Designing a minibinder against a bacterial transcriptional repressor

The binder covers a mostly helical surface of a bacterial transcriptional repressor, where arginines lie among aromatic and small nonpolar side chains, with strands at one edge.

Target sequence: MTVATKLRTTVQRSTILEEVRRSHDHPTAEEVHRRVRRTVSNVSLGTVYRNLAVLDRAGEIRQIHLMGEPARFDGEVQPHHHVRCSRCGRVEDVAASIGARLTEEAAAATGYRIDEHRIEFTGLCPTCRRRGGS

Starting binder, a 63-residue miniprotein: SGKFSEEDKKEFLDEVEIVVKFMKKQGLFDPDEIEKDFKNSFPELLEEFKDDFEELVEKLANQ

Structure prediction before any mutation:
Amino acid sequence: MTVATKLRTTVQRSTILEEVRRSHDHPTAEEVHRRVRRTVSNVSLGTVYRNLAVLDRAGEIRQIHLMGEPARFDGEVQPHHHVRCSRCGRVEDVAASIGARLTEEAAAATGYRIDEHRIEFTGLCPTCRRRGGS
Amino acid sequence: SGKFSEEDKKEFLDEVEIVVKFMKKQGLFDPDEIEKDFKNSFPELLEEFKDDFEELVEKLANQ
């Protein structure tokens, strides 16, 4: 790998990482691409996907899978949950302590050793609740 | 030639594997789009290791 190729790749990857980490709205790859292009004008969406894949594999970001939605990316890699607004699609963090007993209860009920779980919350964000007259 | 070391080859193919597995997990696996991105990003490495690239992508596609 040439020195110029290594330098360009490092700048692209670090810019993408910083963008994901500062974006508390859990962006999609297209949103990351749009935001990163402000700094790295010629980056392609394919390059953004590749760097997100490498960053996720390295544990520097996490991928969020929400049913029926494009994957979103989270700069917070410590375990926690997410909530999605079913009206506007906004995704926010939910503290890991919420639902902490569910794994223990499921293990007790089934006799399984439970190695992982995923909790996804959906509902209406405060803004959409106000618009819906509730 | 002596342009690329065995470490360069390993790093290149490791990144290919990471990307292919990631895109398959997303349901977005497209070998032609992946090759296009690697050609744009690593044109000399892809040219040098094209047979290895194609073999790895095909192998992973069949898993």
């Amino acid at each position: 790998m040439t020195v110029a190729t290594k330098l360009r790749t490092t700048v692209q990857r670090s810019t993408i990482l910083e963008e994901v980490r500062r974006s508390h709205d859990h962006p999609t790859a297209e949103e990351v691409h749009r935001r990163v292009r402000r700094t790295v004008s010629n980056v392609s969406l394919g390059t953004v996907y590749r760097n997100l894949a490498v960053l996720d594999r390295a544990g520097e970001i996490r991928q969020i899978h929400l049913m029926g939605e494009p994957a979103r990316f989270d700069g917070e890699v410590q375990p926690h949950h997410h909530v999605r607004c079913s009206r506007c699609g906004r995704v926010e963090d939910v503290a890991a302590s919420i639902g902490a007993r569910l794994t223990e209860e499921a293990a007790a009920a089934t006799g399984y050793r439970i190695d992982e779980h995923r909790i996804e919350f959906t509902g209406l964000c405060p803004t959409c609740r106000r618009r819906g007259g509730s | 030639s002596g342009k690329f070391s065995e470490e360069d080859k390993k790093e290149f193919l490791d990144e290919v594997e990471i990307v292919v597995k990631f895109m398959k997990k997303q349901g977005l696996f497209d070998p032609d789009e992946i090759e296009k991105d690697f050609k744009n990003s690593f044109p000399e490495l892809l040219e040098e290791f094209k047979d290895d690239f194609e073999e790895l992508v095909e192998k992973l596609a069949n898993q």

All structures and binding effects described here come from prediction rather than measurement. Each design is compared with the baseline, the best design up to that point. Mutations are always in the binder, and the residues they contact belong to the target.

1. Q: What happens with methionine in place of Phe22 and aspartate in place of Ser41? A: The design ranks far lower, and no reliable complex is predicted. In the baseline, Phe22 in helix 1 rests against the target's Ala53, Gln63 and Phe73, while Ser41 in helix 2 hydrogen-bonds to Arg8 and Arg50. Losing the ring may matter, but either mutation could be responsible.

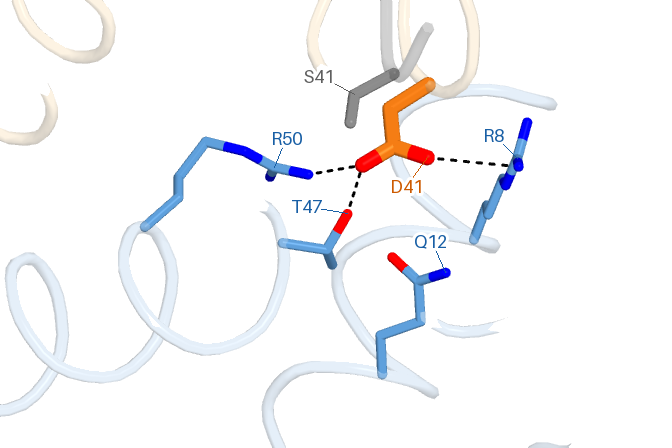
Aspartate in place of Ser41 near Arg8, Gln12, Thr47 and Arg50, with the old side chain gray, the new one orange and target residues blue. Each close-up shows one of several predicted models, with close polar atoms joined by dashes; only those that persist from model to model count as bonds in the text.

2. Q: How about glutamate in place of Phe38 and valine in place of Leu45? A: This is a much poorer predicted binder, with an uncertain position on the target. Phe38 in helix 2 lies against the target's Arg50, and Leu45 in helix 3 against Met1. Glutamate could pair with arginine, but probably cannot replace the ring's nonpolar bulk.

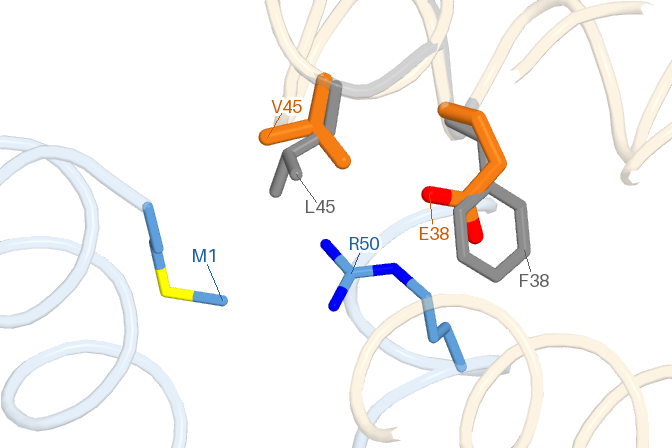
Glutamate in place of Phe38 and valine in place of Leu45, overlaid on the baseline's pose with target Met1 and Arg50.

3. Q: What does glutamine in place of both Glu15 and Glu44 do? A: The design is expected to be a far weaker binder, and its placement is unresolved. Glu15 in helix 1 forms salt bridges with the target's Arg13 and Arg50, whereas Glu44 only grazes Thr2. Neutralizing Glu15 therefore seems the likelier cause.

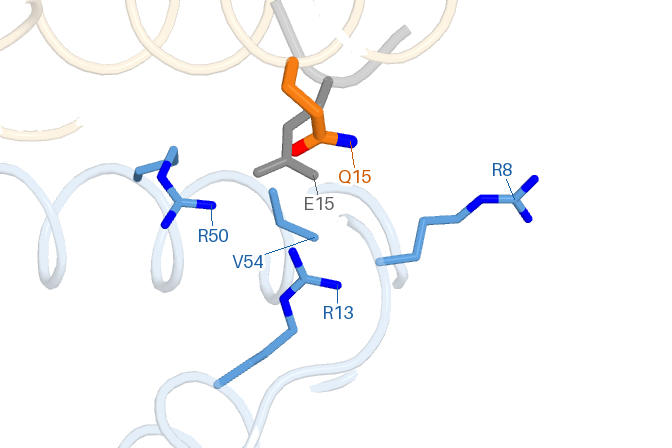
Glutamine in place of Glu15, with target Arg8, Arg13, Arg50 and Val54.

4. Q: And glutamate in place of Phe42, with tyrosine in place of Phe53? A: The pair ranks lower and yields no dependable binding mode. The binder's loop residue Phe42 touches the target's Met1, Thr5, Thr9 and Arg50, packing that a charged side chain may be unable to supply. Phe53 has no consistent target contact, though its mutation could affect the fold.

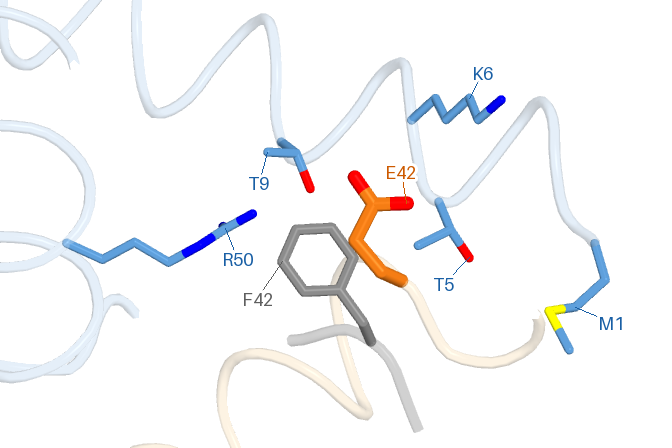
Glutamate in place of Phe42, with target Met1, Thr5, Lys6, Thr9 and Arg50.

5. Q: What follows from glutamate in place of Asp8 and lysine in place of Phe22? A: A far poorer predicted binder results, with no trustworthy pose. Asp8 in helix 1 hydrogen-bonds to the backbone of the target's Met1, and glutamate preserves its charge. Lysine is the more drastic mutation, bringing a charge to the largely nonpolar patch around the target's Ala53 and Phe73.

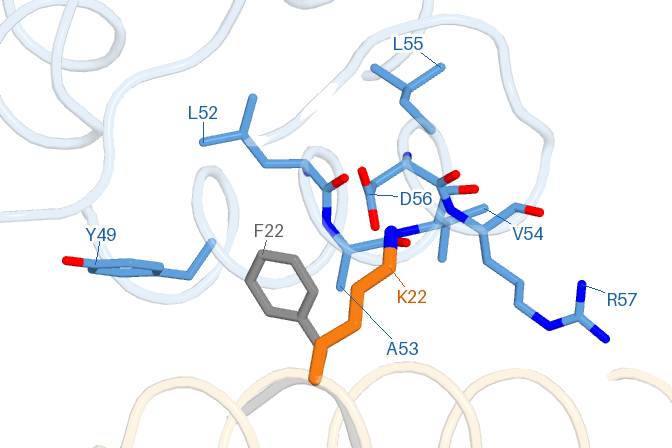
Lysine in place of Phe22, overlaid on the baseline's pose with target Tyr49 and Leu52 through Arg57.

6. Q: How does the binder fare with isoleucine in place of Met23 and arginine in place of Lys25? A: It ranks much lower and cannot be placed reliably. In helix 1, Met23 leans on the target's Tyr49, while Lys25 just brushes His65. Branched isoleucine may fit against the tyrosine less well than flexible methionine.

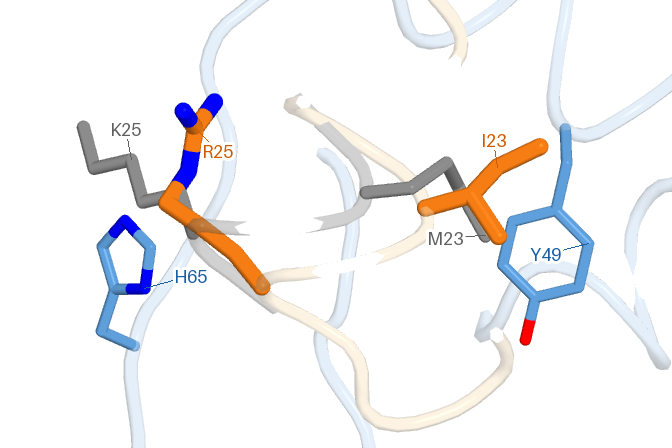
Isoleucine in place of Met23 and arginine in place of Lys25, with target Tyr49 and His65.

7. Q: What about valine in place of Ile18 and arginine in place of Glu44? A: The design is expected to be a much weaker binder, and its pose is in doubt. Ile18 in helix 1 nestles against the target's Ala53, Val54 and Arg57, where shorter valine might leave a gap. Reversing the charge of Glu44, near the arginine-rich surface, could also contribute.

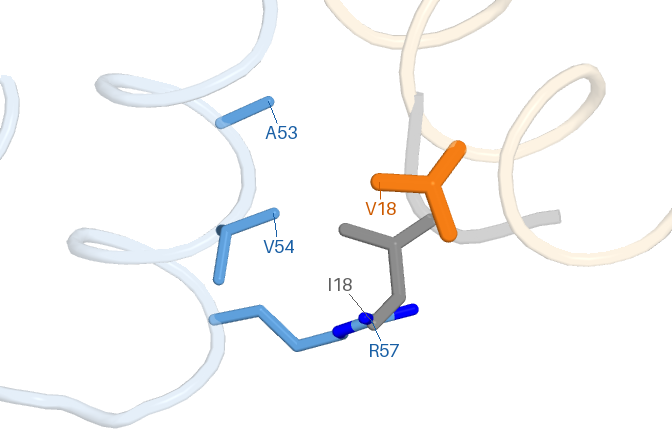
Valine in place of Ile18, with target Ala53, Val54 and Arg57.

8. Q: What comes of lysine in place of Leu28 and valine in place of Glu33? A: This design ranks higher and becomes the baseline. Loop residue Lys28 lies against the target's Tyr49 as leucine did, and position 33 in helix 2 has no steady contact before or after. The binder's Phe22 gains packing on Leu52, while its Phe4 and Asp8 lose packing on Met1, and Glu15 on Arg50. These shifts do not clearly explain the gain.

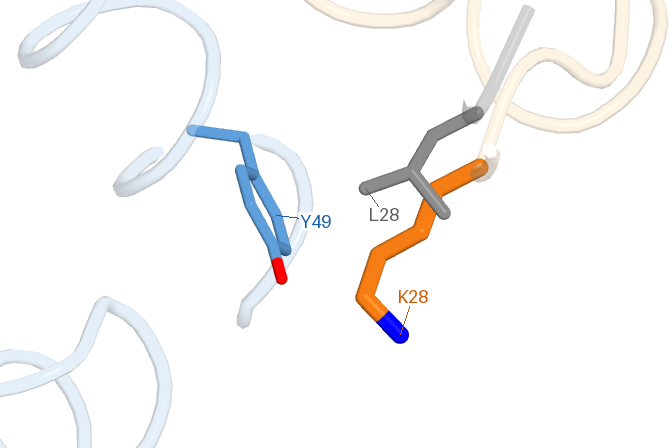
Lysine in place of Leu28, with target Tyr49.

9. Q: What is the effect of glutamate in place of Lys25 and asparagine in place of Ser41? A: The result is a better predicted binder, and both mutations are kept. Position 25 gives up a hydrogen bond to the target's His65 and now only skims Gln63. Position 41 trades its hydrogen bond to Arg50 for bonds to Gln12 and Thr47, and the binder's Asp37 gains packing on Thr47. Asparagine's amide, both donor and acceptor, plausibly suits these polar neighbors.

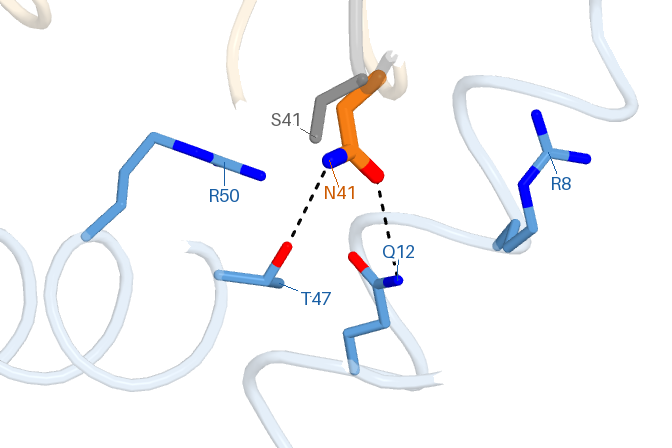
Asparagine in place of Ser41, with target Arg8, Gln12, Thr47 and Arg50.

10. Q: And glutamate in place of Asp8, with phenylalanine in place of Val19? A: The design is expected to be a stronger binder, so both mutations carry forward. Position 8 now lacks a steady contact with either side chain. Val19 in helix 1 touched the target's Arg50, while Phe19 also reaches Tyr49, as does the binder's Phe22. This broader aromatic packing may outweigh the binder's Asp37 losing its packing on Gly46 and Thr47.

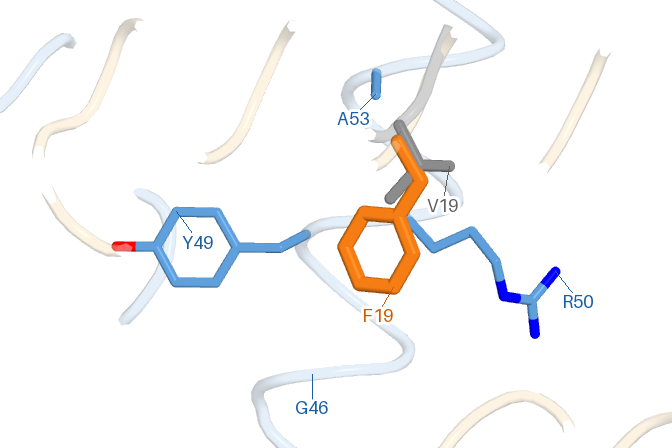
Phenylalanine in place of Val19, with target Gly46, Tyr49, Arg50 and Ala53.

11. Q: What happens with lysine in place of Glu15 and phenylalanine in place of Ile18? A: The design ranks far lower, with no convincing complex. Lysine puts a positive charge where Glu15 paired with the target's Arg13 and Arg50, probably causing repulsion. Phenylalanine may also crowd the space Ile18 fills beside Ala53 and Val54.

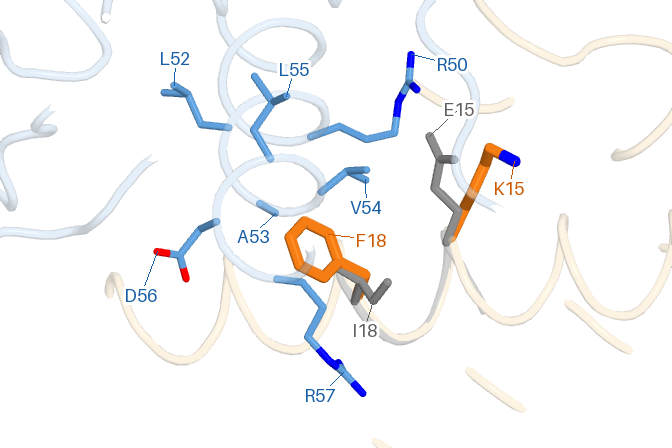
Lysine in place of Glu15 and phenylalanine in place of Ile18, overlaid on the baseline's pose with target Arg50 and Leu52 through Arg57.

12. Q: How about lysine in place of Asn40 and alanine in place of Glu55? A: It ranks about level, and the baseline stays. Neither original residue, in helices 2 and 3 respectively, contacts the target consistently. Lys40 adds a hydrogen bond to the backbone of the target's Asn42, but such a peripheral bond may be worth little.

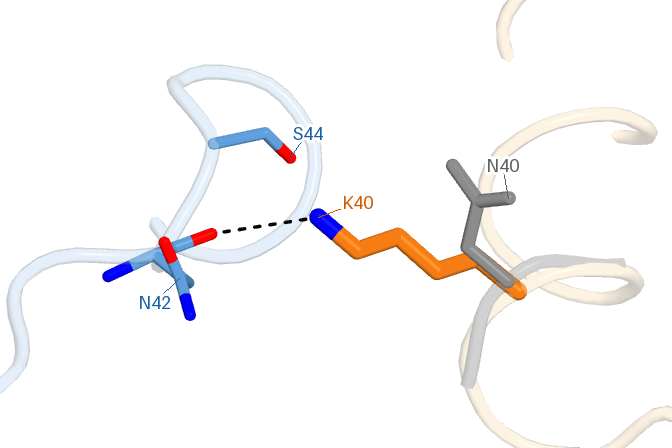
Lysine in place of Asn40, with target Asn42 and Ser44.

13. Q: What do tyrosine in place of Met23 and methionine in place of Phe38 bring? A: They make a far poorer predicted binder that has no well-defined pose. A rigid ring may not fit where Met23 meets the target's Tyr49, and methionine lacks the flat face of Phe38, which sits against Arg50. Their effects cannot be separated.

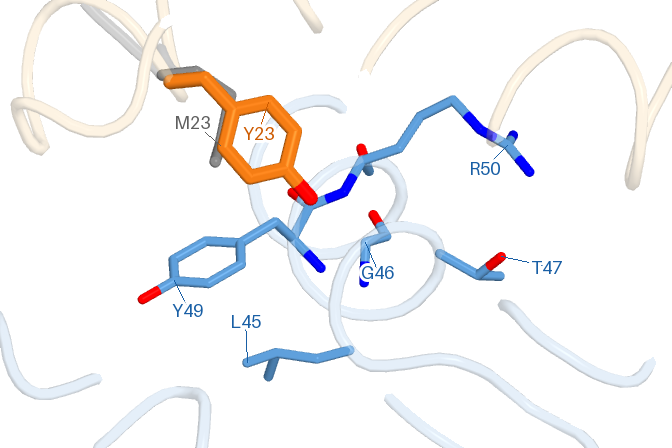
Tyrosine in place of Met23, overlaid on the baseline's pose with target Leu45, Gly46, Thr47, Tyr49 and Arg50.

14. Q: What about aspartate in place of Glu11 and leucine in place of Phe19? A: A much weaker binder is expected. Position 11 in helix 1 makes no steady contact either way, and Leu19 still touches the target's Tyr49 and Arg50, though without a ring to stack on them. The binder's Glu15 loses Val54, and its Asp37 loses a hydrogen bond to the Thr47 backbone. New contacts with Met1, Gly46 and Thr47 apparently do not compensate.

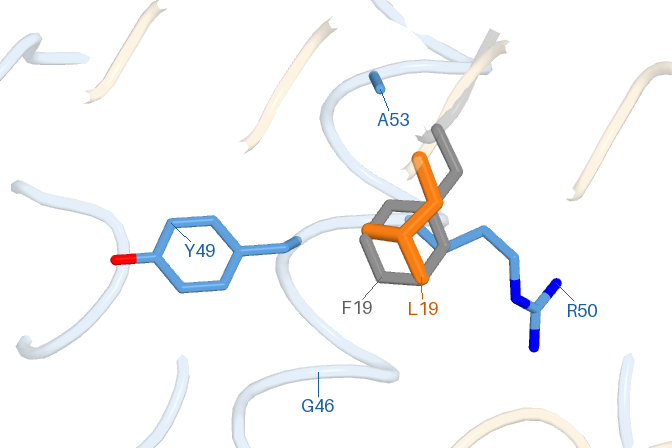
Leucine in place of Phe19, with target Gly46, Tyr49, Arg50 and Ala53.

15. Q: And asparagine in place of Glu11, again with leucine in place of Phe19? A: This ranks lower than the baseline. Asn11 has no steady contact, and Leu19 keeps the same partners. The binder's Lys28 leaves the target's Tyr49 for a salt bridge with Glu30, and the bond to the Thr47 backbone is again lost. The shared leucine is the likely culprit, although both designs also remove Glu11.

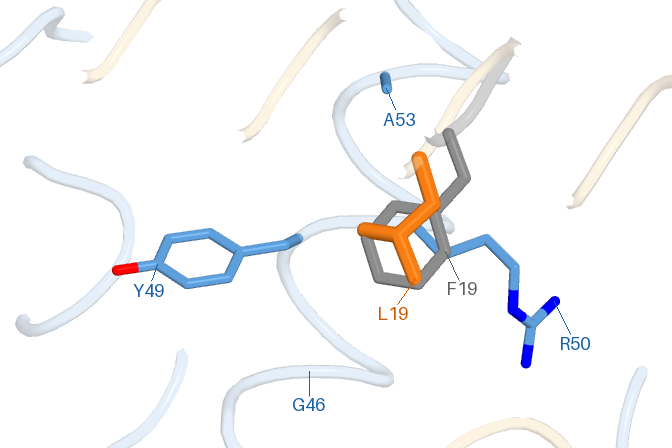
Leucine in place of Phe19, with target Gly46, Tyr49, Arg50 and Ala53.

16. Q: How do isoleucine in place of Asn41 and tyrosine in place of Phe42 fare? A: Together they give a poorer predicted binder. Ile41 rests on the target's Arg50 but cannot make asparagine's side-chain hydrogen bonds to Gln12 and Thr47. Tyr42 meets Met1 and Thr5 instead of Arg50, and the binder's Asp37 also loses packing on Arg50. The lost polar bonds may explain part of the decline.

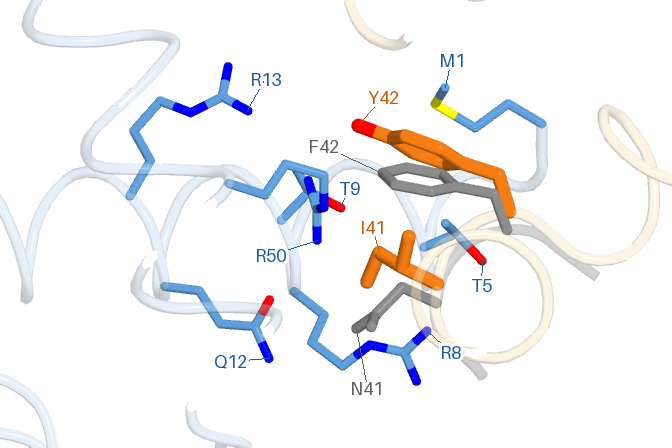
Isoleucine in place of Asn41 and tyrosine in place of Phe42, with target Met1, Thr5, Arg8, Thr9, Gln12, Arg13 and Arg50.

17. Q: What results from isoleucine in place of Phe22 and leucine in place of Asp37? A: The design ranks much lower, and its pose cannot be trusted. Asp37 in helix 2 hydrogen-bonds to the target's Thr47 and forms a salt bridge with Arg50, which leucine's side chain cannot do. Isoleucine probably also covers less of the patch spanning Tyr49, Ala53, Gln63 and Phe73.

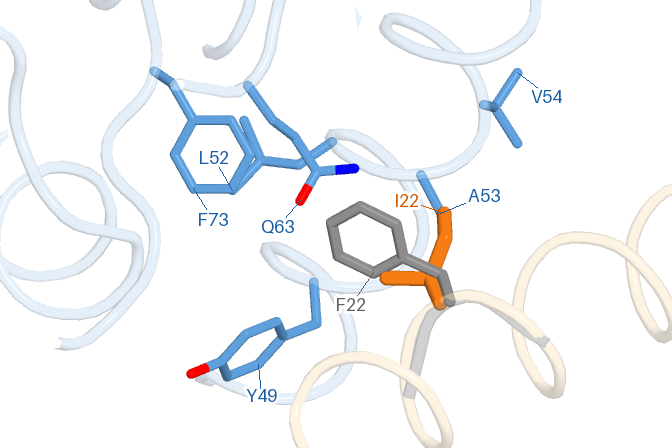
Isoleucine in place of Phe22, overlaid on the baseline's pose with target Tyr49, Leu52, Ala53, Val54, Gln63 and Phe73.

18. Q: What about methionine in place of Phe22 and leucine in place of Phe38? A: This is expected to be a far weaker binder. Met22 retains the target's Ala53, Gln63 and Phe73 but loses Tyr49, and Leu38 scarcely reaches Arg50. The binder's Asp37 also loses packing on Arg50, while its Phe19 picks up Gly46 and Gln26 gains Tyr49 and Ala71. The smaller side chains seem to fill the interface less well than the rings.

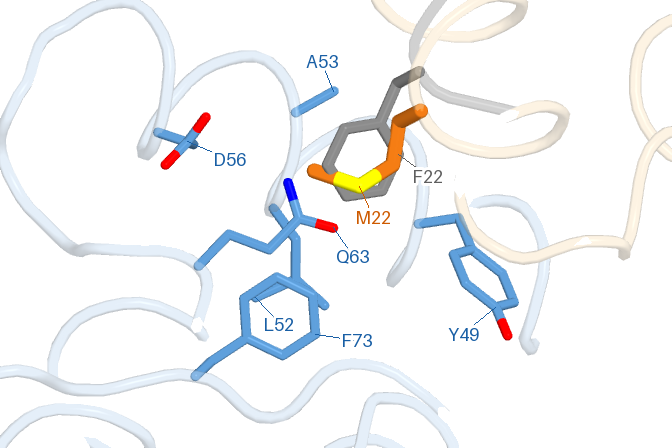
Methionine in place of Phe22, with target Tyr49, Leu52, Ala53, Asp56, Gln63 and Phe73.

Design 10 is the best overall, ranking far higher than the start, with a confidently predicted interface. It carries Glu8, Phe19, Glu25, Lys28, Val33 and Asn41.

Final sequence: SGKFSEEEKKEFLDEVEIFVKFMKEQGKFDPDVIEKDFKNNFPELLEEFKDDFEELVEKLANQ

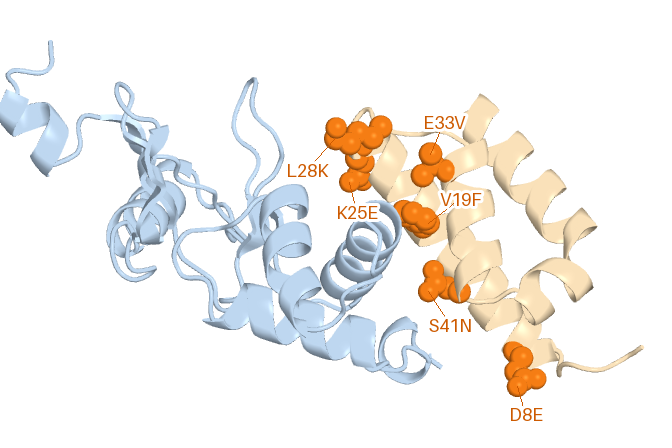
The final complex, with the target pale blue, the binder pale orange and side chains that differ from the start as orange spheres.

What does this target want from a binder? The predictions favor surrounding the target's Arg50 with acidic and aromatic side chains. The binder's Glu15 pairs with Arg13 and Arg50, Asp37 engages Arg50 and Thr47, and phenylalanines at binder positions 19, 38 and 42 lie against Arg50. Alongside, the binder's Phe19, Phe22, Met23 and Lys28 cover Tyr49, with Phe22 extending to Ala53 and Phe73, and Ile18 fitting against Ala53, Val54 and Arg57. At the edges, amides suit the polar sites: the binder's Asn41 bonds to Gln12 and Thr47, and its Gln26 to Gln63.

The predictions argue against removing the negative charge at binder positions 15 and 37, replacing the interface phenylalanines, reshaping Ile18 or Met23, or making position 41 nonpolar. Because mutations come in pairs, each single-position preference remains an inference.